The target is the transcription elongation factor GreA from Deinococcus.

Target sequence: MAREIKLTREGYERLQKTLANEQQRLAEATRILQEQLENAADYEDSGLEDAKREKMNIEARIDELEDTLARAVIMEGANGDEGRASLGAIVVLVDENSKREMRVQLVSAPEASVLGGGLPKISDDSPVGTALLGKKAGESFVVNLGARQAKYKVKSVEY

Starting minibinder: SMEERAERAINEVGSLIAEVEATPGFKDPEDKEIVDEIFMQLLFAGGTPEERYRRAQRDYRTVAAILARALAN

Modelled complex:
């Protein structure tokens, strides 16, 4: 059947708000289409076709949003192992070579794609995101991209 | 699969970065910033397999041009 889509609670709520906005747009598009039908003259069909197309486009977006929300599983950070990185966690990483620190939030790829991405979000399907899952403060990990290696230490995991 | 293609392409860019970094002519600070930016994106960026594959192909070309410049120095 449908595959589950993992989202943060914030991501889920933003999709619900987006759906509500599209439903309002559908109501307005429907009203506009009805006005076009009532005012249409035989020789002016372009406004009617535009209204039909807009309504259809909105309906398609609503169908997609509803399917995403129906398949969504909310992954709250507090529901993982205490202190271990999971979806929603805010993690401070230290590059063991350069000693640079980075503060990032671990999110799912669908959430990043749908929400347009936020600075400093990393996907759980990225090389670092995959390696970071399940780690706790004090642990280190290595990511190999062919011959190039990156080493990171988890400095902190917060929710 | 596209996931395997994307992973292979990303690894190829990573290996090319390692080669550039080992090249004595790799000195231009703008080139270094570009390579560092590409490397950071390889590590942290997600996306669909198709998006990751296409990005890796473009990045490979960019890093290859930088390597050629470094070898000519």
């Amino acid at each position: 059947m449908a595959r589950e889509i993992k989202l943060t609670r914030e991501g889920y709520e933003r999709l619900q708000k987006t759906l509500a906005n599209e439903q309002q747009r559908l109501a307005e598009a429907t009203r506009i289409l009805q006005e076009q039908l009532e005012n249409a003259a035989d020789y002016e069909d372009s406004g009617l076709e535009d209204a039909k197309r807009e309504k259809m486009n909105i309906e398609a977006r609503i169908d997609e949003l509803e399917d995403t929300l129906a398949r969504a599983v909310i992954m709250e950070g507090a529901n993982g192992d205490e202190g271990r990185a999971s979806l929603g966690a805010i993690v401070v990483l230290v590059d063991e070579n350069s000693k640079r620190e980075m503060r990032v939030q671990l999110v799912s790829a669908p959430e990043a794609s749908v929400l347009g991405g936020g600075l400093p979000k990393i996907s759980d399907d990225s090389p670092v995101g995959t390696a970071l899952l399940g780690k706790k403060a004090g642990e280190s990990f290595v990511v190999n991209l062919g011959a190039r290696q990156a080493k990171y230490k988890v400095k902190s995991v917060e929710y | 699969s596209m996931e395997e293609r994307a992973e292979r392409a990303i690894n190829e860019v990573g290996s090319l970065i390692a080669e550039v970094e080992a090249t004595p002519g790799f000195k231009d600070p703008e080139d270094k910033e570009i390579v560092d930016e590409i490397f950071m994106q390889l590590l942290f960026a997600g996306g669909t397999p198709e998006e990751r594959y296409r990005r890796a192909q473009r990045d490979y070309r960019t890093v290859a041009a930088i390597l050629a410049r470094a070898l000519a120095n």

Every structure and change in binding described here is computed, not measured.

## Mutant 1

The first swaps are N11L, S15M, F39M and G47Y. In the starting design, our first parent, N11 and S15 hydrogen-bond to GreA's backbone at G146 and A147, respectively. F39 rests against target L145, R148 and A150, while G47 grazes target D125.

Once these swaps are in the sequence, predicted affinity is far lower. No reliable bound structure emerges, so contacts cannot tell us why, though leucine and methionine lack the hydrogen-bonding groups of the residues at 11 and 15.

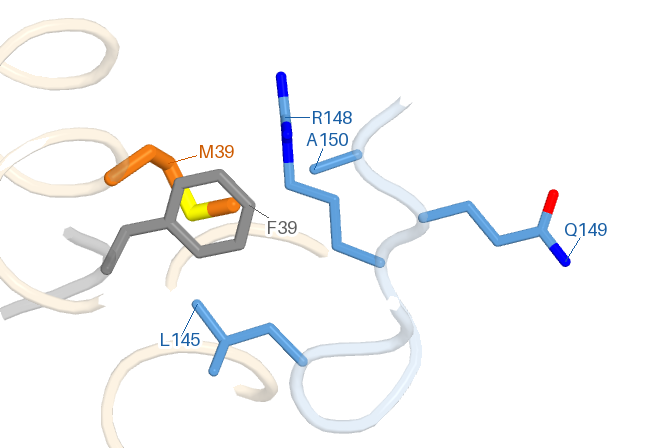
F39M near target L145, R148 and A150, with the old side chain gray, the new one orange and target residues blue. Only one of the repeated predictions is pictured each time, with dashes for its possible hydrogen bonds; only those that persist from model to model count as bonds in the text.

## Mutant 2

Next come F39M, L43V, F44W and A45G. The parent's L43 nestles among target V128, V143, L145, A150 and Y152, and F44 among target L93, M102, I122, V128 and Y152.

If these swaps were made, binding would be expected to suffer badly. M39 and W44 keep their predecessors' partners, but V43 retains only target Y152 and loses a backbone hydrogen bond to V128. Valine may be too short for this hydrophobic pocket, although the swap is not tested alone.

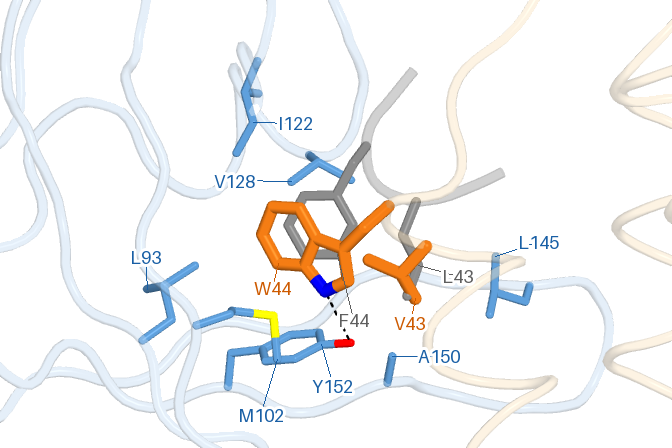
F44W and L43V among target M102, I122, V128 and Y152.

## Mutant 3

This mutant combines N11W, E21W, F39I and F44M. Besides changing both interface phenylalanines, it replaces E21, which forms a salt bridge with target R148.

The variant is predicted to bind far less avidly than the parent, and it cannot be placed on GreA with confidence. Losing the charge pair and the ring at 44 could both contribute.

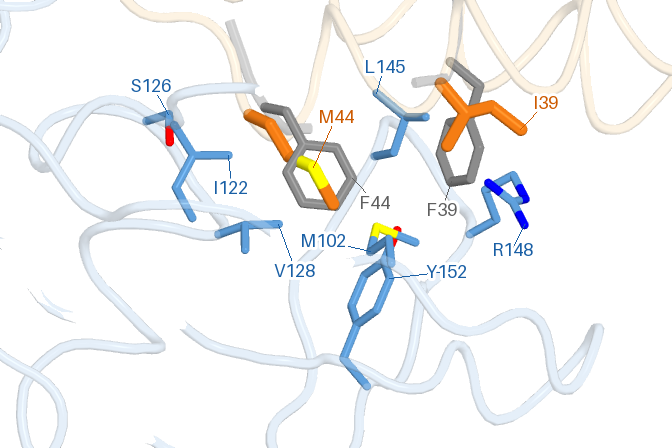
F44M and F39I beside target M102, V128, L145 and R148.

## Mutant 4

Here the swaps are S15D, E37Y, F39K and A64R. The parent's E37 and A64 have no lasting contact with GreA, whereas S15 bonds to target A147 and F39 covers target L145, R148 and A150.

The prediction is much looser binding than the parent's, with no dependable structure. One plausible cause is that K39 brings a positive charge toward target R148.

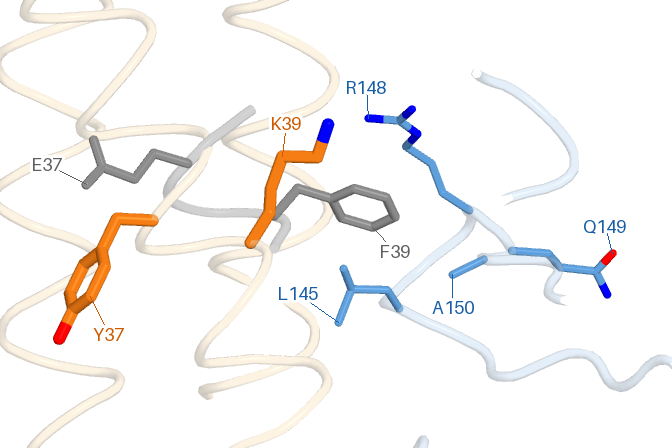
F39K and E37Y, shown with target L145, R148 and A150.

## Mutant 5

Now consider A6V, S15D, A45G and E50R. S15 bonds to the backbone of target A147, A45 brushes target S126 and P127, and the other two have no regular partner.

The modelled interface is about as good as the parent's, so the starting design stays. D15 keeps the bond to A147. Binder I10 gains contact with target L145 as N11 loses it, suggesting a minor reshuffle.

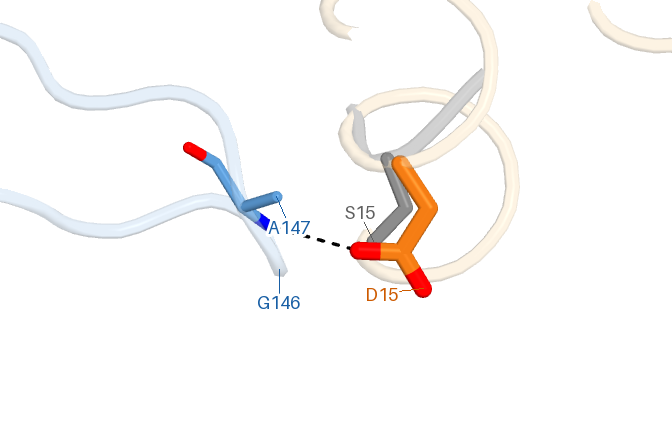
S15D beside target G146 and A147, with the old binder overlaid on the new pose.

## Mutant 6

The swaps are I17V, E21L, L43Y and A45F. In the parent, I17 and E21 both lean on target R148, L43 fills the pocket by target V128, and A45 skims the target loop just before it.

With these changes, computed binding comes out far weaker, and no convincing complex forms. Leucine cannot replace E21's salt bridge, and tyrosine may be too bulky at 43.

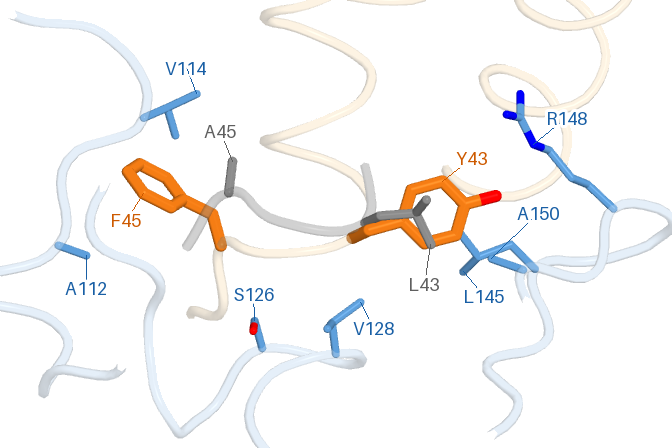
L43Y and A45F with target V114, S126, V128 and L145.

## Mutant 7

This set is E21H, F39Y, L43K and F44Y. E21 and F39 both touch target R148, while L43 and F44 share target V128 and Y152.

Once all four are in place, affinity is expected to fall sharply. There is no trustworthy structure to inspect, but burying lysine's charge in L43's oily pocket would probably be costly.

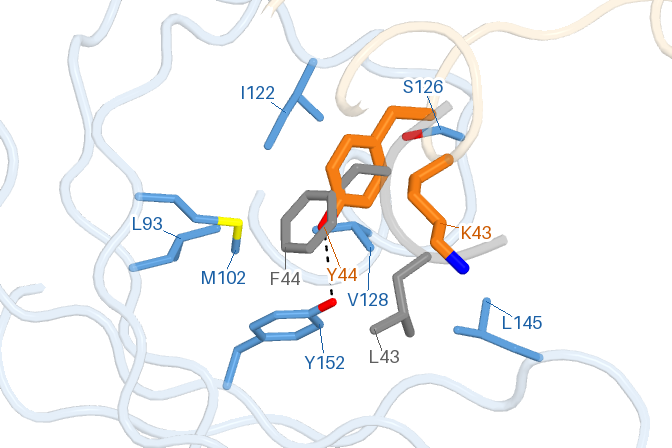
F44Y and L43K among target I122, V128, L145 and Y152.

## Mutant 8

Next are S15D, F39L, R52K and D59F. S15 bonds to target A147 and F39 spans target L145, R148 and A150. R52 and D59, on the binder's third helix, make no consistent contact.

Made together, these swaps would be expected to improve binding, and this mutant becomes the parent. L39 touches only target R148, D15 keeps its bond, and F59 stays out of contact. K52 gains a hydrogen bond to the backbone of target D125, and F44's backbone gains one to target S126. The smaller leucine may let the second helix settle better, but no swap can take sole credit.

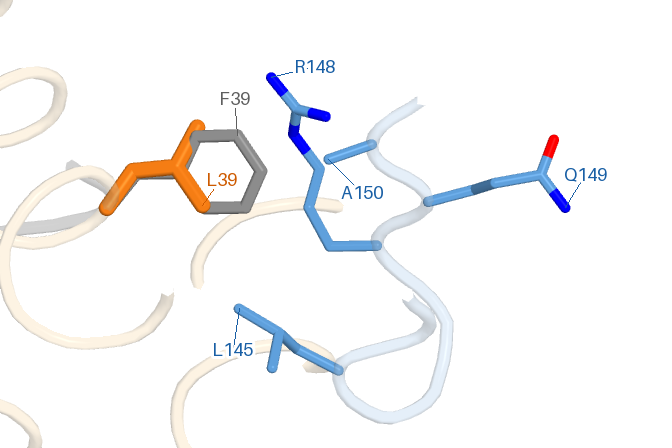
F39L beside target L145, R148 and A150.

## Mutant 9

The new parent receives G14A, L39V, F44Y and K52Q. G14 lies lightly against target L145 and R148, L39 touches R148, F44 reaches in to target L93, and K52 bonds to target D125.

This variant is expected to bind much less avidly than its parent. Y44 adds hydrogen bonds to target S123 and Y152 but loses L93, and Q52 drops the D125 bond. A14 meets L145 while binder N11, I17 and A18 each lose a contact, so the added methyl may nudge the first helix away.

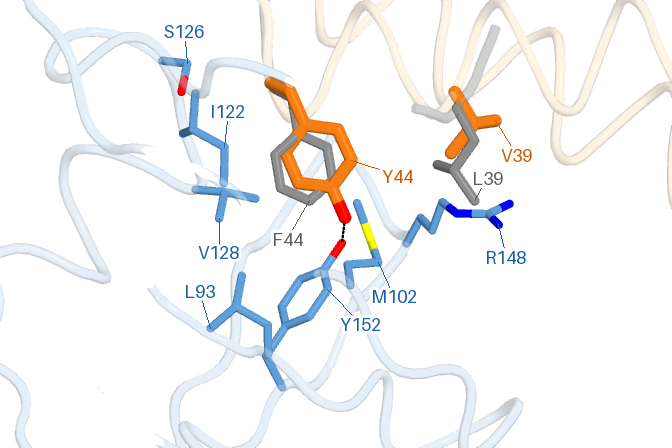
F44Y and L39V with target L93, V128, R148 and Y152.

## Mutant 10

G14A and F44Y return, now with L42V and L43S. The parent's L42 sits against target L145, and L43 occupies the neighboring hydrophobic pocket.

This binder is predicted to hold GreA far less tightly than the parent does. S43 makes backbone hydrogen bonds but loses all of leucine's packing, V42 hardly reaches L145, and Y44 loses target L93, M102 and Y152. Backbone bonds apparently cannot make up for lost hydrophobic contact.

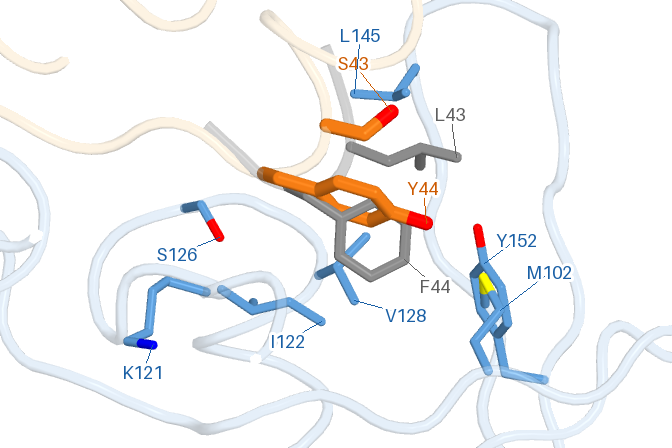
F44Y and L43S near target I122, S126, V128 and L145.

## Mutant 11

Here we have D15S, E19Q, K52R and A56Y. D15 and K52 bond to the target backbone at A147 and D125, while E19 and A56 have no stable partner.

The predicted interface is roughly level with that of the parent, which is kept. S15 holds the A147 bond, R52 loses the D125 bond, and binder I10 picks up target L145. This hints that K52 alone does not explain mutant 8's gain.

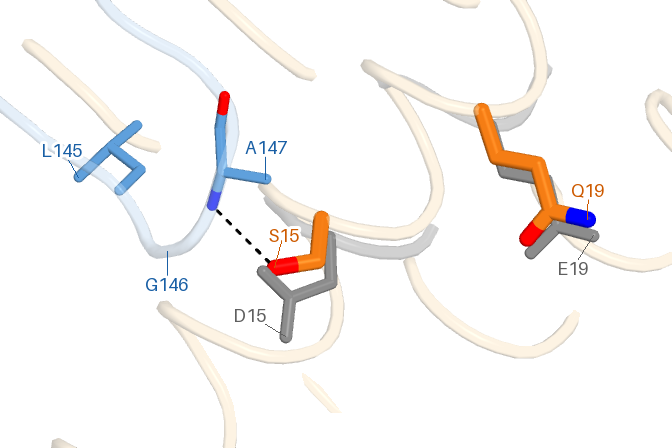
D15S and E19Q with target L145, G146 and A147.

## Mutant 12

The swaps are D15H, I17F, E21K and D36E. D15 bonds to target A147, I17 rests on target R148, and E21 and D36 form salt bridges with target R148 and R100, respectively.

With this set, modelled binding comes out much weaker. H15 touches A147 without a hydrogen bond, while F17 and E36 only graze their partners. K21 puts a positive charge beside R148, probably turning attraction into repulsion.

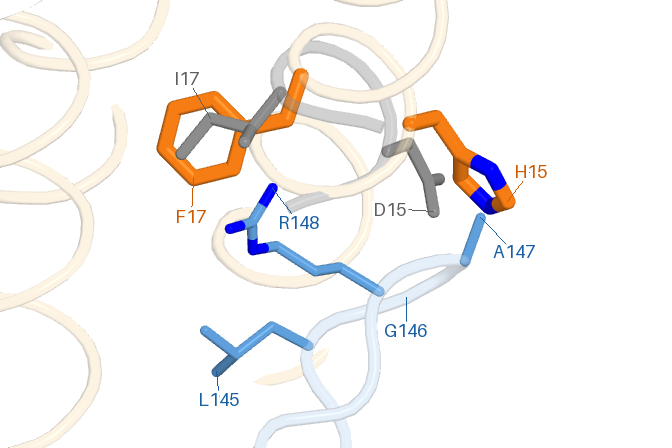
D15H and I17F beside target A147 and R148.

## Mutant 13

This mutant carries I10A, D15N, L39I and L43M. I10 brushes target L145, D15 bonds to target A147, L39 meets target R148, and L43 fills its pocket.

Once these swaps are in, computed affinity drops steeply. A10, N15 and I39 behave much like their predecessors, but M43 loses target A150 and Y152, and binder N11 slips off L145. The pocket may prefer leucine's branched shape, though these modest changes only partly explain so large a drop.

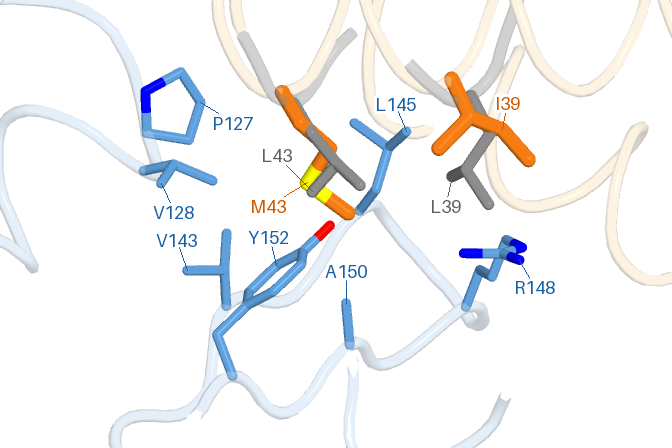
L43M and L39I among target V128, V143, R148 and Y152.

## Mutant 14

Now come G14Y, D15V, E21Y and L42F. All four parent residues face the target stretch from L145 to R148, with E21 supplying the salt bridge.

If these changes were made, predicted binding would be severely compromised. The binder finds no well-defined placement. Three new rings may crowd this stretch, and the charge partner for R148 is gone.

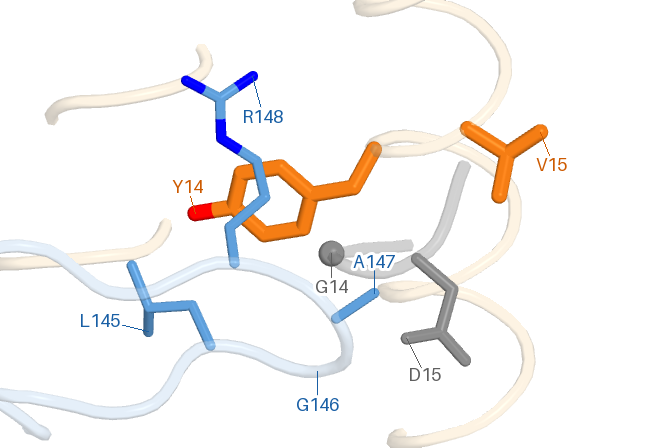
G14Y and D15V beside target L145, G146, A147 and R148.

## Mutant 15

The swaps are T23S, E33R, Q41M and A56Y. T23 lies in a binder loop, E33 and Q41 on the second helix, and A56 on the third. None touches GreA consistently.

The variant is predicted to bind more avidly than the parent, and takes its place. M41 reaches target V114 and L115, with binder M40 joining it on V114 and E37 on L115. Some contacts go, including D36's salt bridge to target R100 and L43's contact with target Y152. The added hydrophobic patch is the likeliest explanation, although Q41M is not tested alone.

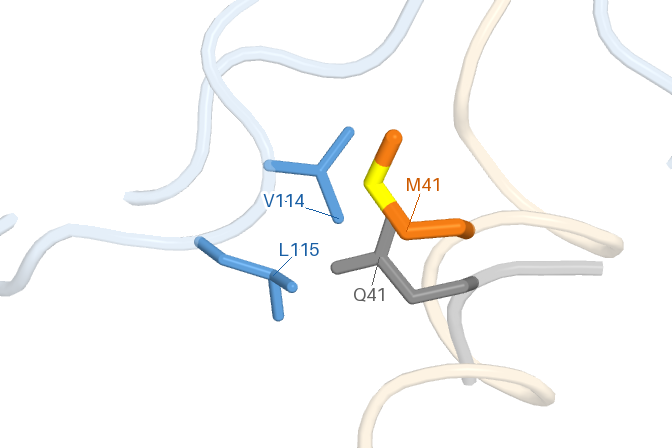
Q41M beside target V114 and L115.

## Mutant 16

This parent receives E21D, M41K, L42K and G46T. E21 pairs with target R148, M41 covers target V114 and L115, L42 touches target L145, and G46 skims target S123, D125 and S126.

The interface is expected to be far worse than the parent's, and no reliable arrangement appears. Two lysines are probably a poor match for these nonpolar surfaces, and the shorter aspartate may struggle to reach R148.

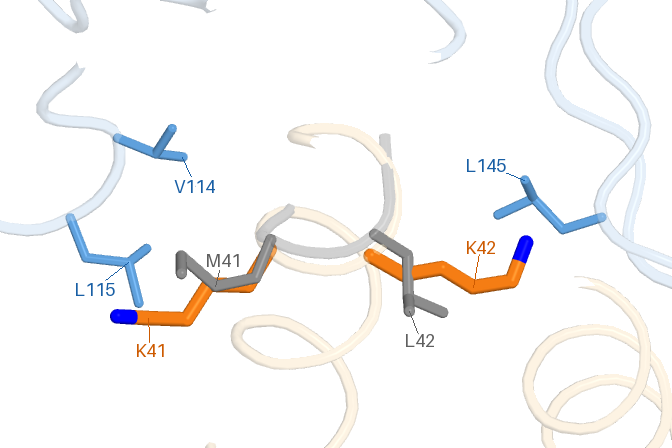
M41K and L42K near target V114, L115 and L145, with the mutant overlaid on the parent's pose.

## Mutant 17

Next are G14E, A18V, E21R and A45L. G14 grazes target R148, A18 touches target A147, E21 holds the salt bridge, and A45 lightly contacts target V114 and nearby residues.

With these swaps, predicted binding comes out far weaker. E14 makes its own salt bridge to R148, and L45 reaches target A112 and V114. However, V18 and R21 disengage, binder I17 loses R148, and binder M40 and M41 lose V114. The new contacts seem to displace more useful ones.

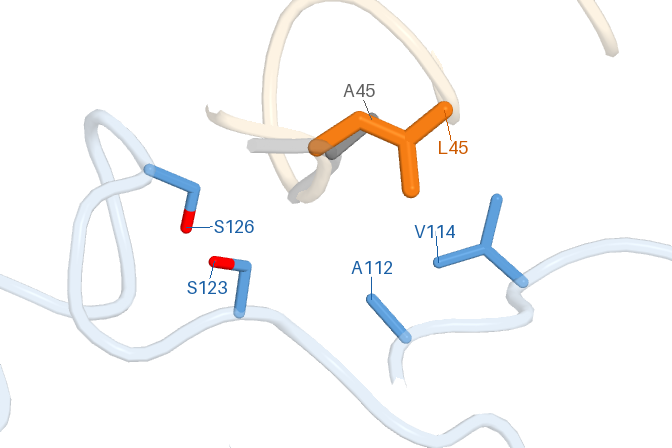
A45L among target A112, V114, S123 and S126.

## Mutant 18

This mutant combines L39F, K52R, F59H and L71R. L39 touches target R148 and K52 bonds to target D125, while F59 and L71 have no lasting contact.

The prediction is looser binding than the parent's. F39 regains target L145 and A150, but R52 loses the D125 bond, and binder E37, M40 and M41 give up contacts with target V114 or L115. The larger ring may tilt the second helix away from that loop. This would fit mutant 8, although positions 52 and 59 also change both times.

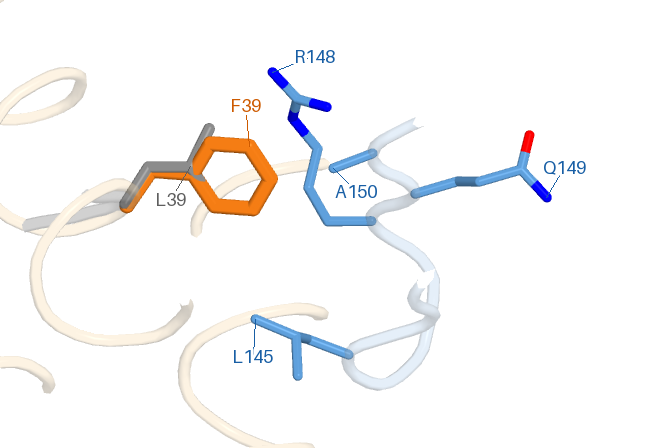
L39F beside target L145, R148 and A150, with the old binder overlaid on the new pose.

## What GreA wants from a binder

The best design is mutant 15, predicted to bind far better than the start, with a confidently modelled interface. It carries S15D, F39L, R52K and D59F from mutant 8, plus T23S, E33R, Q41M and A56Y.

Final sequence: SMEERAERAINEVGDLIAEVEASPGFKDPEDKRIVDEILMMLLFAGGTPEEKYRRYQRFYRTVAAILARALAN

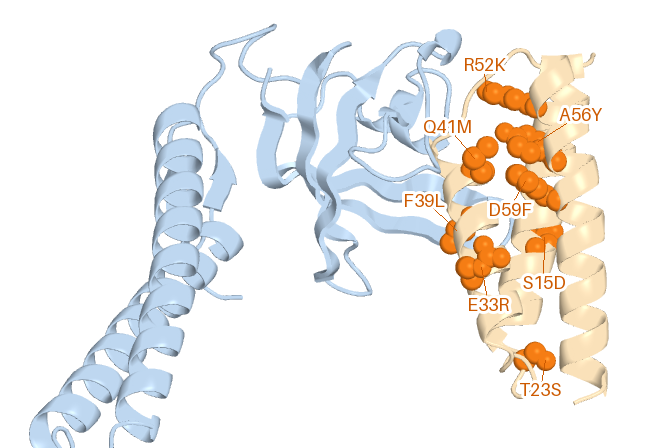
The final complex, with GreA pale blue, the binder pale orange and side chains that differ from the start as orange spheres.

The predictions favor a hydrophobic anchor on the binder's second helix: leucine at 43 against target V128, V143, L145 and A150, and phenylalanine at 44 against target M102, I122 and V128. Every mutant that changes either fares far worse, though always alongside other swaps. Around this anchor, they favor leucines at 39 and 42, and methionines at 40 and 41 reaching the target loop at V114 and L115.

On the first helix, they favor glutamate at 21 to pair with target R148, glycine at 14 to leave room, and I17 and A18 against target R148 and A147. Serine and aspartate both suit position 15. Binder N11 and K52 add hydrogen bonds to the target backbone, though K52's appears dispensable.

The predictions argue against charged or undersized residues in the hydrophobic anchor, positive charge near target R148, and extra bulk that wins one contact at the cost of its neighbors.